Substitutions in a minibinder against ATP synthase subunit delta

The target is ATP synthase subunit delta from Lactobacillaceae.

Target sequence: MKLDNETIVHRYGKALFELAEEMKIRNKFHSELQEYKKVLQNEPQLKVFMSSNQISPEAKLKIMEILKKDSSKLMTNLLDMLYDYGRITSLEGIIDEFDRLNDEFEKTVRASVITAIELDEERKQKLASSFANVVGAKKVIIDPIVDPGIIGGVILKSESYIYDGSIKTKIARIKRLLLK

Starting binder sequence: MMTFSEAFKKLQEIAKLLKKSPNDEELMKAYFKQEQILTNIAKEAIKNHFEEIRKDFGFFFFQ

The two are predicted to dock like this:
Amino acid sequence: MKLDNETIVHRYGKALFELAEEMKIRNKFHSELQEYKKVLQNEPQLKVFMSSNQISPEAKLKIMEILKKDSSKLMTNLLDMLYDYGRITSLEGIIDEFDRLNDEFEKTVRASVITAIELDEERKQKLASSFANVVGAKKVIIDPIVDPGIIGGVILKSESYIYDGSIKTKIARIKRLLLK
Amino acid sequence: MMTFSEAFKKLQEIAKLLKKSPNDEELMKAYFKQEQILTNIAKEAIKNHFEEIRKDFGFFFFQ
């Protein structure tokens, strides 16, 4: 039974997104996918060529060779799988689904928050909201960590941003300035 | 200078003739030759698009 294009797009896009994130190549792979999207948009007859029964498998494989040249292993595997299952025409839709998931992911930021004393829930929510505004995220998920060794203040760590507002660090900076 | 679309249309025209005369060796040769031409046009188009995109991408990052 043949799946419809919308189902293919959602399943492949989600699988690729999760794999690229697990492999720690999400941003690099996203940039690569944009190159392929632009090629498809600049050459719309390519979809007709690849889906046509009038075109020999040998000719289609020559096009696949050019598409796979200098591509990442993940991109190569995607292209091979889509070709083998006759789904190459779904590629642009799969890229669009990856983009949608990537946009949602970047709007949600996960942060470790280190404080000297435990934060109550109200203060956690205020901090998450303030940090969301600073980094341009829609939502911040806080993982609270208590470390009395920072003395006071807060340390915020995410994948793309580190803010150390601890009293420990401020004292260390003053010591370095005095010891020139 | 034949475009991808023009080359594809010509292939389709030869395919129609082959439907009427499937054992015509000259039409068969013409079909395979036209498919080769179309494939080469497609390959060059794709190559040029990647080169253009990657040149713009490199310019942006290395300014």

All structures and binding effects described here were computed, not measured in a laboratory.

Trial 1. In the binder's second helix, lysine 43 was changed to alanine and histidine 49 to glutamine. The lysine had rested on target Ile63 and Ile66, while the histidine touched target Asn42 and hydrogen-bonded to Glu43. Predicted binding was improved, and both substitutions were kept. Ala43 only grazed the isoleucines, but Gln49 hydrogen-bonded to both polar partners, a plausible source of the gain.

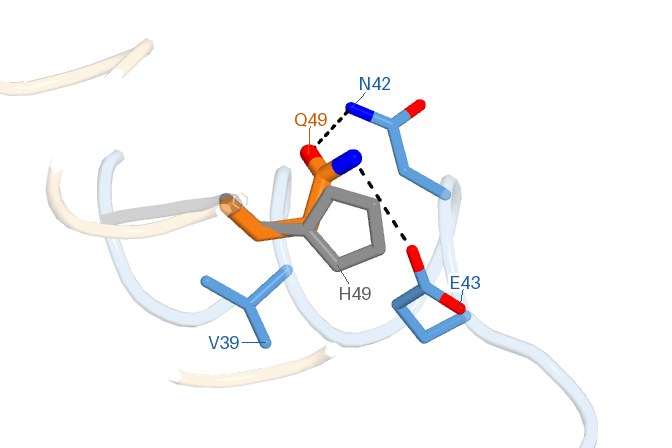
Histidine 49 to glutamine beside target Val39, Asn42 and Glu43, with the old side chain gray, the new one orange and target residues blue. In every panel, a dashed line is a polar contact in that particular model; the discussion ignores those that don't recur across predictions.

Trial 2. Binder glutamate 35 went to histidine and threonine 39 to methionine, both in the second helix. The glutamate had hydrogen-bonded to the side chain and backbone of target Ser56 and touched Ala59; the threonine met target Phe49, Ala59 and Lys62. The variant was a far poorer predicted binder and was dropped. It could not be placed reliably, perhaps through lost hydrogen bonds or crowding.

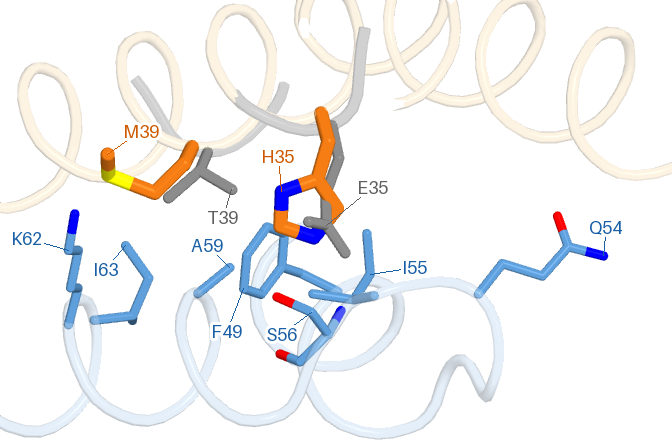
Glutamate 35 to histidine and threonine 39 to methionine near target Ser56, Ala59 and Lys62.

Trial 3. Binder phenylalanine 32, which had no lasting target contact, became proline, and isoleucine 53, against target Glu35 and Lys38, became tyrosine. The pair was predicted to strengthen binding and was carried forward. Pro32 made no steady contact either, Tyr53 also reached target Gln34, and binder Arg54 gained a salt bridge to target Asp70. These contacts did not establish which substitution helped.

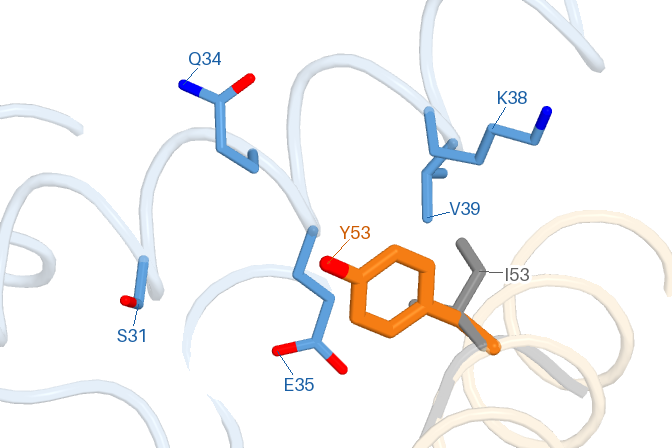
Isoleucine 53 to tyrosine beside target Gln34, Glu35 and Lys38.

Trial 4. The binder's first helix received phenylalanine 8 to valine and alanine 15 to leucine; the second, glutamate 35 to glutamine and lysine 47 to arginine. The old residues had touched target Val48 and Ser52, Gln54 (faintly), Ser56 and Ala59, and Ile66, respectively. Predicted binding was sharply reduced, and the set was discarded. No dependable complex emerged. Glutamine lacks glutamate's charge, but any of the four could have contributed.

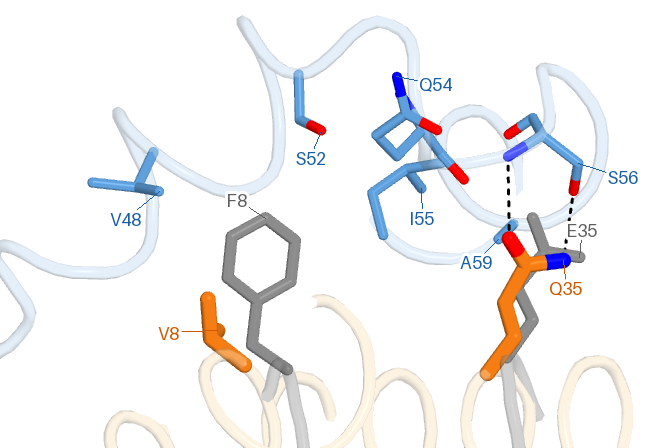
Glutamate 35 to glutamine and phenylalanine 8 to valine near target Val48, Ser52 and Ser56.

Trial 5. Binder glutamate 35, the partner of target Ser56, became aspartate, and leucine 38, against target Phe49 and Ile55, became tyrosine. This design was predicted to bind much worse and was set aside. Its placement was uncertain. Aspartate kept the charge but may have fallen short of the serine, and tyrosine may have been too bulky.

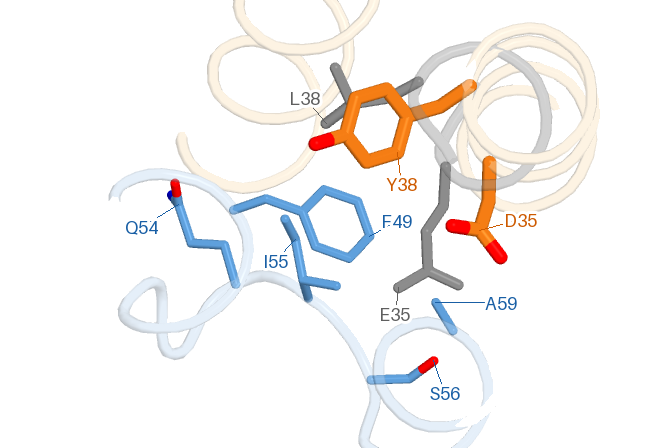
Leucine 38 to tyrosine and glutamate 35 to aspartate, overlaid on the earlier pose, near target Phe49, Ile55 and Ser56.

Trial 6. Binder glutamine 49 and phenylalanine 50 were each changed to methionine. The glutamine had touched target Val39 and hydrogen-bonded to Asn42 and Glu43; the ring lay against target Glu35, Tyr36, Val39 and Leu67. Predicted binding was greatly reduced, so neither was retained. Met49 lost both hydrogen bonds and Met50 reached only Tyr36 and Val39, suggesting that polar pairing and ring packing both suffered.

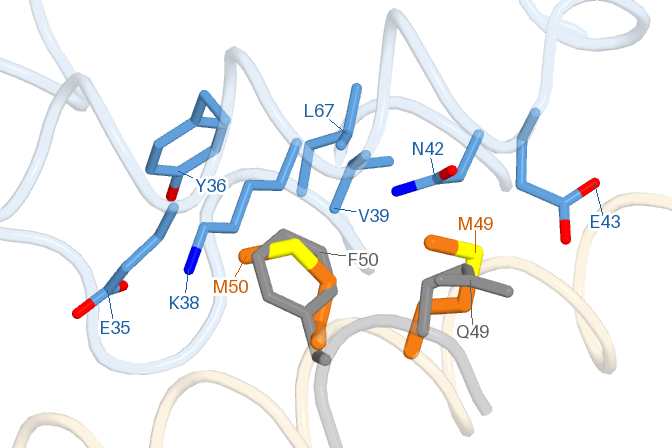
Glutamine 49 and phenylalanine 50 to methionine near target Tyr36, Val39, Asn42 and Glu43.

Trial 7. The binder took phenylalanine 8 to leucine, leucine 11 to phenylalanine, isoleucine 41 to alanine and phenylalanine 62 to lysine. Phe8 had touched target Val48 and Ser52, Leu11 had brushed target Gln54 and Ile55, and the other two had no steady contact. The result was a better predicted binder and became the best design so far. Leu8 met target Gln45 and Val48, while Phe11 settled onto Gln54 and Ile55, possibly filling space that leucine had left open. Ala41 stayed clear, and Lys62 only grazed target Glu35 and Asp70.

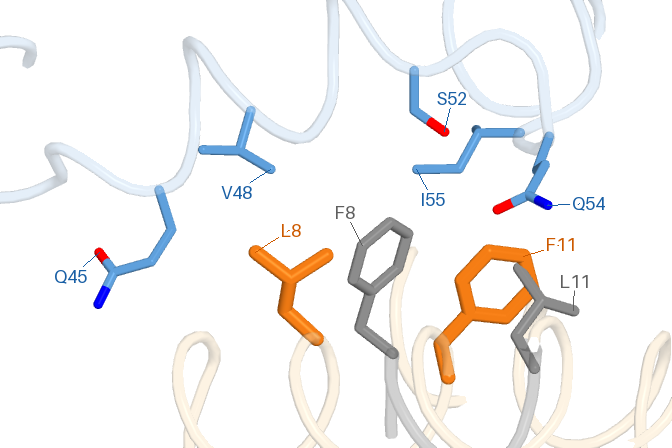
Phenylalanine 8 to leucine and leucine 11 to phenylalanine near target Gln45, Val48, Gln54 and Ile55.

Trial 8. Binder serine 5, in light contact with target Gln45, went to glutamine, and tyrosine 53, against target Gln34, Glu35 and Lys38, went to serine. Predicted binding was essentially unchanged, and the best design so far stood. Gln5 pressed against Gln45, Ser53 kept only glancing contacts, and binder Arg54 lost its bridge to target Asp70. Either the effects cancelled or these contacts mattered little.

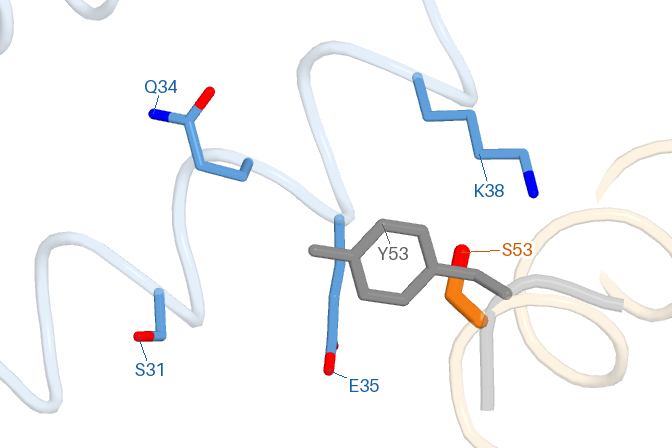
Tyrosine 53 to serine beside target Gln34, Glu35 and Lys38.

Trial 9. Binder leucine 38, on target Phe49 and Ile55, and tyrosine 53, on target Gln34, Glu35 and Lys38, were each changed to methionine. The variant was predicted to bind about as well and was not adopted. Met38 kept both hydrophobic partners, probably because its flexible chain could mimic leucine. Met53 lost only Gln34.

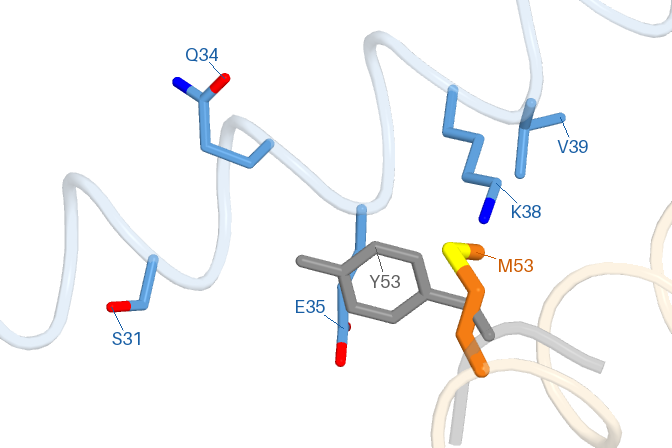
Tyrosine 53 to methionine beside target Gln34, Glu35 and Lys38.

Trial 10. The binder substitutions were tyrosine 31 to histidine, leucine 38 to valine, glutamine 49 to phenylalanine and phenylalanine 50 to leucine. Tyr31 had hydrogen-bonded to the backbone of target Gln54, Leu38 had touched target Phe49 and Ile55, and the last two had covered the target patch around Val39. Together they were predicted to weaken binding severely and were dropped. His31 and the new Phe49 made no hydrogen bonds, Val38 lost target Ile55, and Leu50 retained only target Val39. The cost was probably shared.

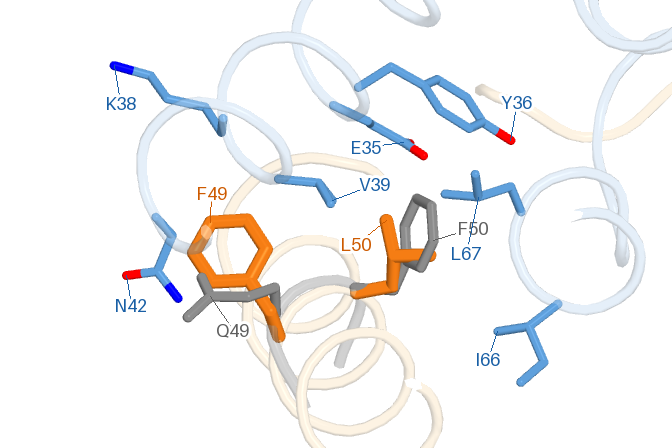
Glutamine 49 to phenylalanine and phenylalanine 50 to leucine near target Tyr36, Val39, Asn42 and Leu67.

Trial 11. Binder glutamate 35 became tryptophan and glutamine 49 became alanine. They had hydrogen-bonded to target Ser56 and to target Asn42 and Glu43, respectively. Predicted binding was far poorer, and the variant was discarded. No reliable binding mode was found, plausibly because two polar anchors went at once.

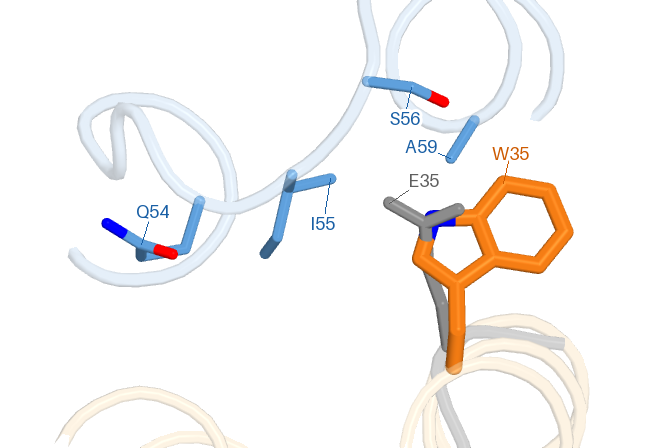
Glutamate 35 to tryptophan near target Ile55, Ser56 and Ala59.

Trial 12. In the binder's first helix, leucine 8 went to tyrosine and glutamine 12 to methionine. The leucine had touched target Gln45 and Val48, and the glutamine had skimmed Val48. The design was predicted to bind worse and was not kept. Tyr8 added target Ile55 and Met12 met target Gln54, but binder Leu38 lost Ile55. The tyrosine may have displaced a better contact.

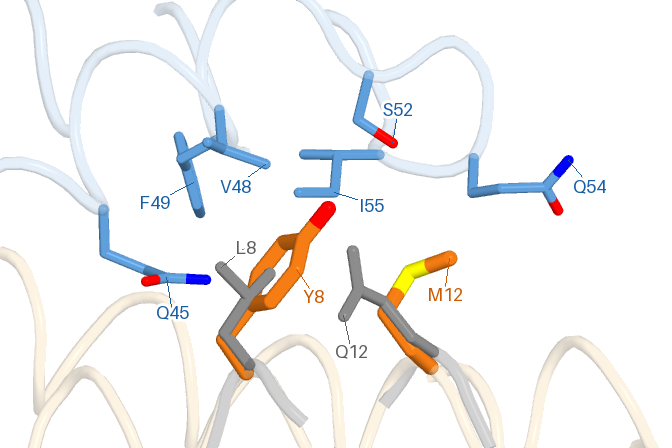
Leucine 8 to tyrosine and glutamine 12 to methionine near target Val48, Gln54 and Ile55.

Trial 13. Binder glutamate 35, bonded to target Ser56, was changed to serine, and alanine 42, against target Ile63, to aspartate. Predicted binding was heavily reduced, and both were abandoned. The complex could not be modelled with confidence. Serine was probably too short, and aspartate would have put a charge against a hydrophobic side chain.

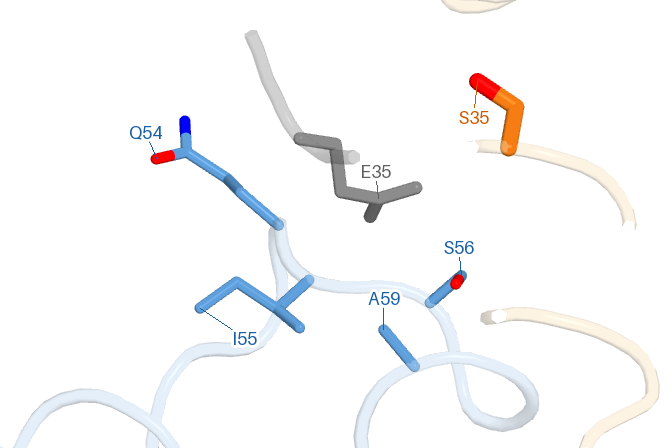
Glutamate 35 to serine, overlaid on the earlier pose, near target Ser56 and Ala59.

Trial 14. Binder glutamate 35 went to alanine and leucine 38 to valine, at the positions facing target Ser56 and Ala59, and target Phe49 and Ile55. The variant was a poorer predicted binder and was left behind. Ala35 made no steady contact and Val38 reached only Phe49, both apparently too short. The binder still docked, so losing the glutamate did not by itself explain the uncertain placements earlier.

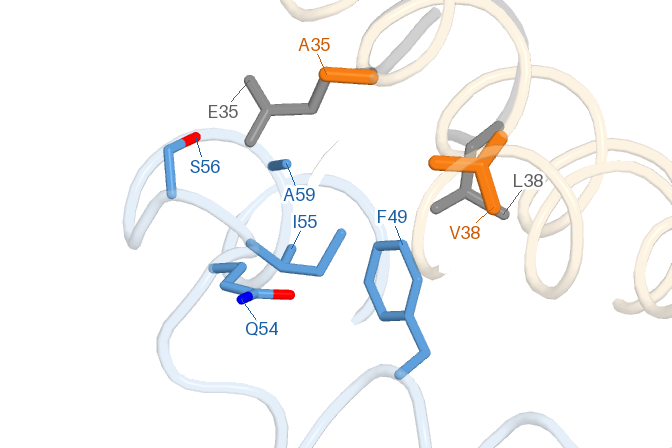
Glutamate 35 to alanine and leucine 38 to valine near target Phe49, Ile55 and Ser56.

Trial 15. Binder leucine 38, on target Phe49 and Ile55, became isoleucine, and tyrosine 53, on target Gln34, Glu35 and Lys38, became glutamate. These were predicted to weaken binding greatly and were not retained. Ile38 lost Ile55, as valine had, suggesting that branching near the backbone fitted poorly. Glu53 touched target Lys38 but also Glu35, where like charges may have repelled.

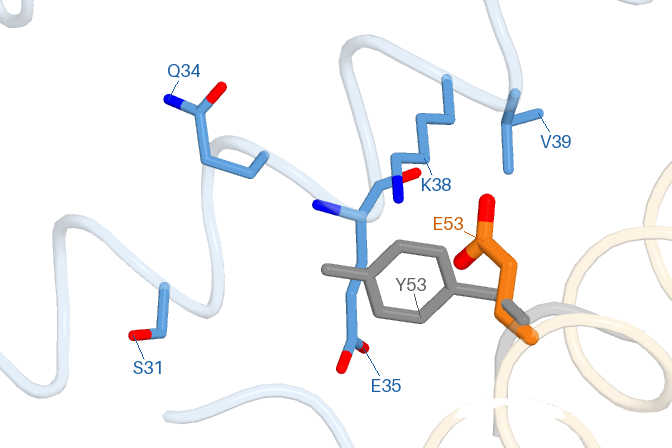
Tyrosine 53 to glutamate beside target Glu35 and Lys38.

Trial 16. Two binder positions returned to their starting residues: tyrosine 53 to isoleucine and lysine 62 to phenylalanine. The tyrosine had touched target Gln34, Glu35 and Lys38; the lysine had grazed target Glu35 and Asp70. Predicted binding hardly changed, and the best design so far remained. Ile53 traded target Gln34 for Val39, Phe62 made no steady contact, and binder Arg54 again lost its bridge to target Asp70. Neither Tyr53 nor Lys62 appeared essential.

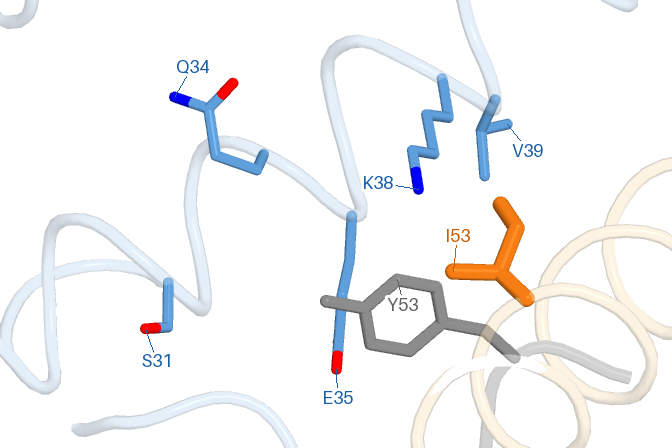
Tyrosine 53 to isoleucine beside target Glu35, Lys38 and Val39.

Trial 17. Binder glutamate 35, paired with target Ser56, went to asparagine, and leucine 38, on target Phe49 and Ile55, to tryptophan. The variant was predicted to bind far worse and was dropped. It had no dependable placement. A shorter, neutral amide and a much larger ring may both have fitted badly.

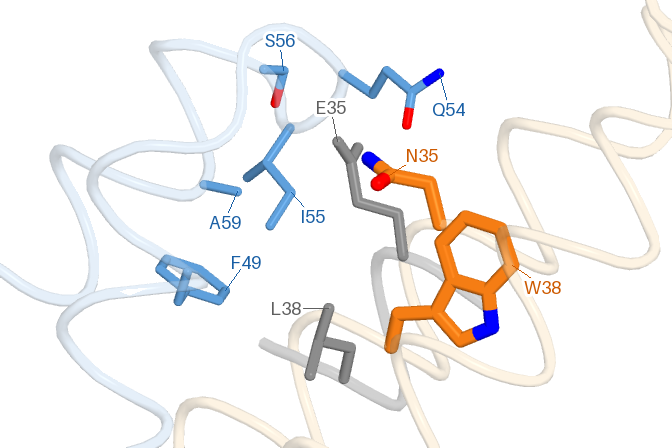
Glutamate 35 to asparagine and leucine 38 to tryptophan, overlaid on the earlier pose, near target Phe49, Ile55 and Ser56.

The best design overall came from trial 7 and carried the substitutions of trials 1, 3 and 7. It was a far better predicted binder than the start, with a confidently modelled interface.

Final binder sequence: MMTFSEALKKFQEIAKLLKKSPNDEELMKAYPKQEQILTNAAAEAIKNQFEEYRKDFGFFFKQ

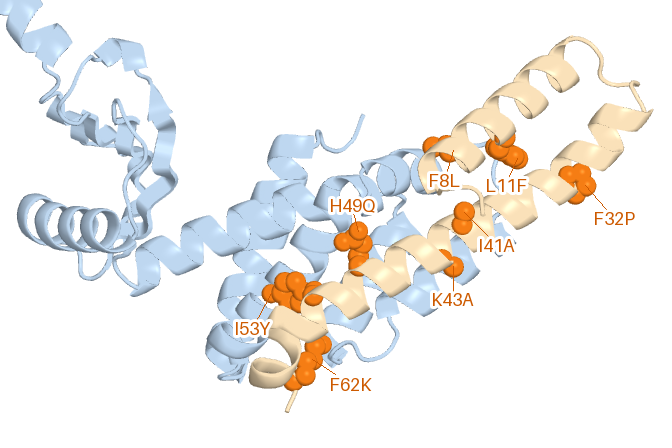
The final complex, with the target pale blue, the binder pale orange and side chains that differ from the start as orange spheres.

The predictions favored hydrophobic packing flanked by two polar anchors, although substitutions always came in groups, leaving individual roles inferred. Binder position 35 preferred glutamate, with the reach and charge to engage target Ser56, and position 49 preferred glutamine, bonding to target Asn42 and Glu43. Every variant that gave up either was predicted to bind worse.

For packing, the predictions favored leucine or methionine at binder position 38, spanning target Phe49 and Ile55, and phenylalanine at 50, over target Tyr36, Val39 and Leu67. On the first helix, Leu8 and Phe11 suited target Val48 and Ile55. Binder Phe4 and Ile46 also packed against the target but were never varied. Position 53 tolerated several uncharged side chains.

The models argued against valine, isoleucine or large rings at binder position 38, smaller side chains at 50, and acidic residues at 42 or 53, beside target Ile63 and Glu35.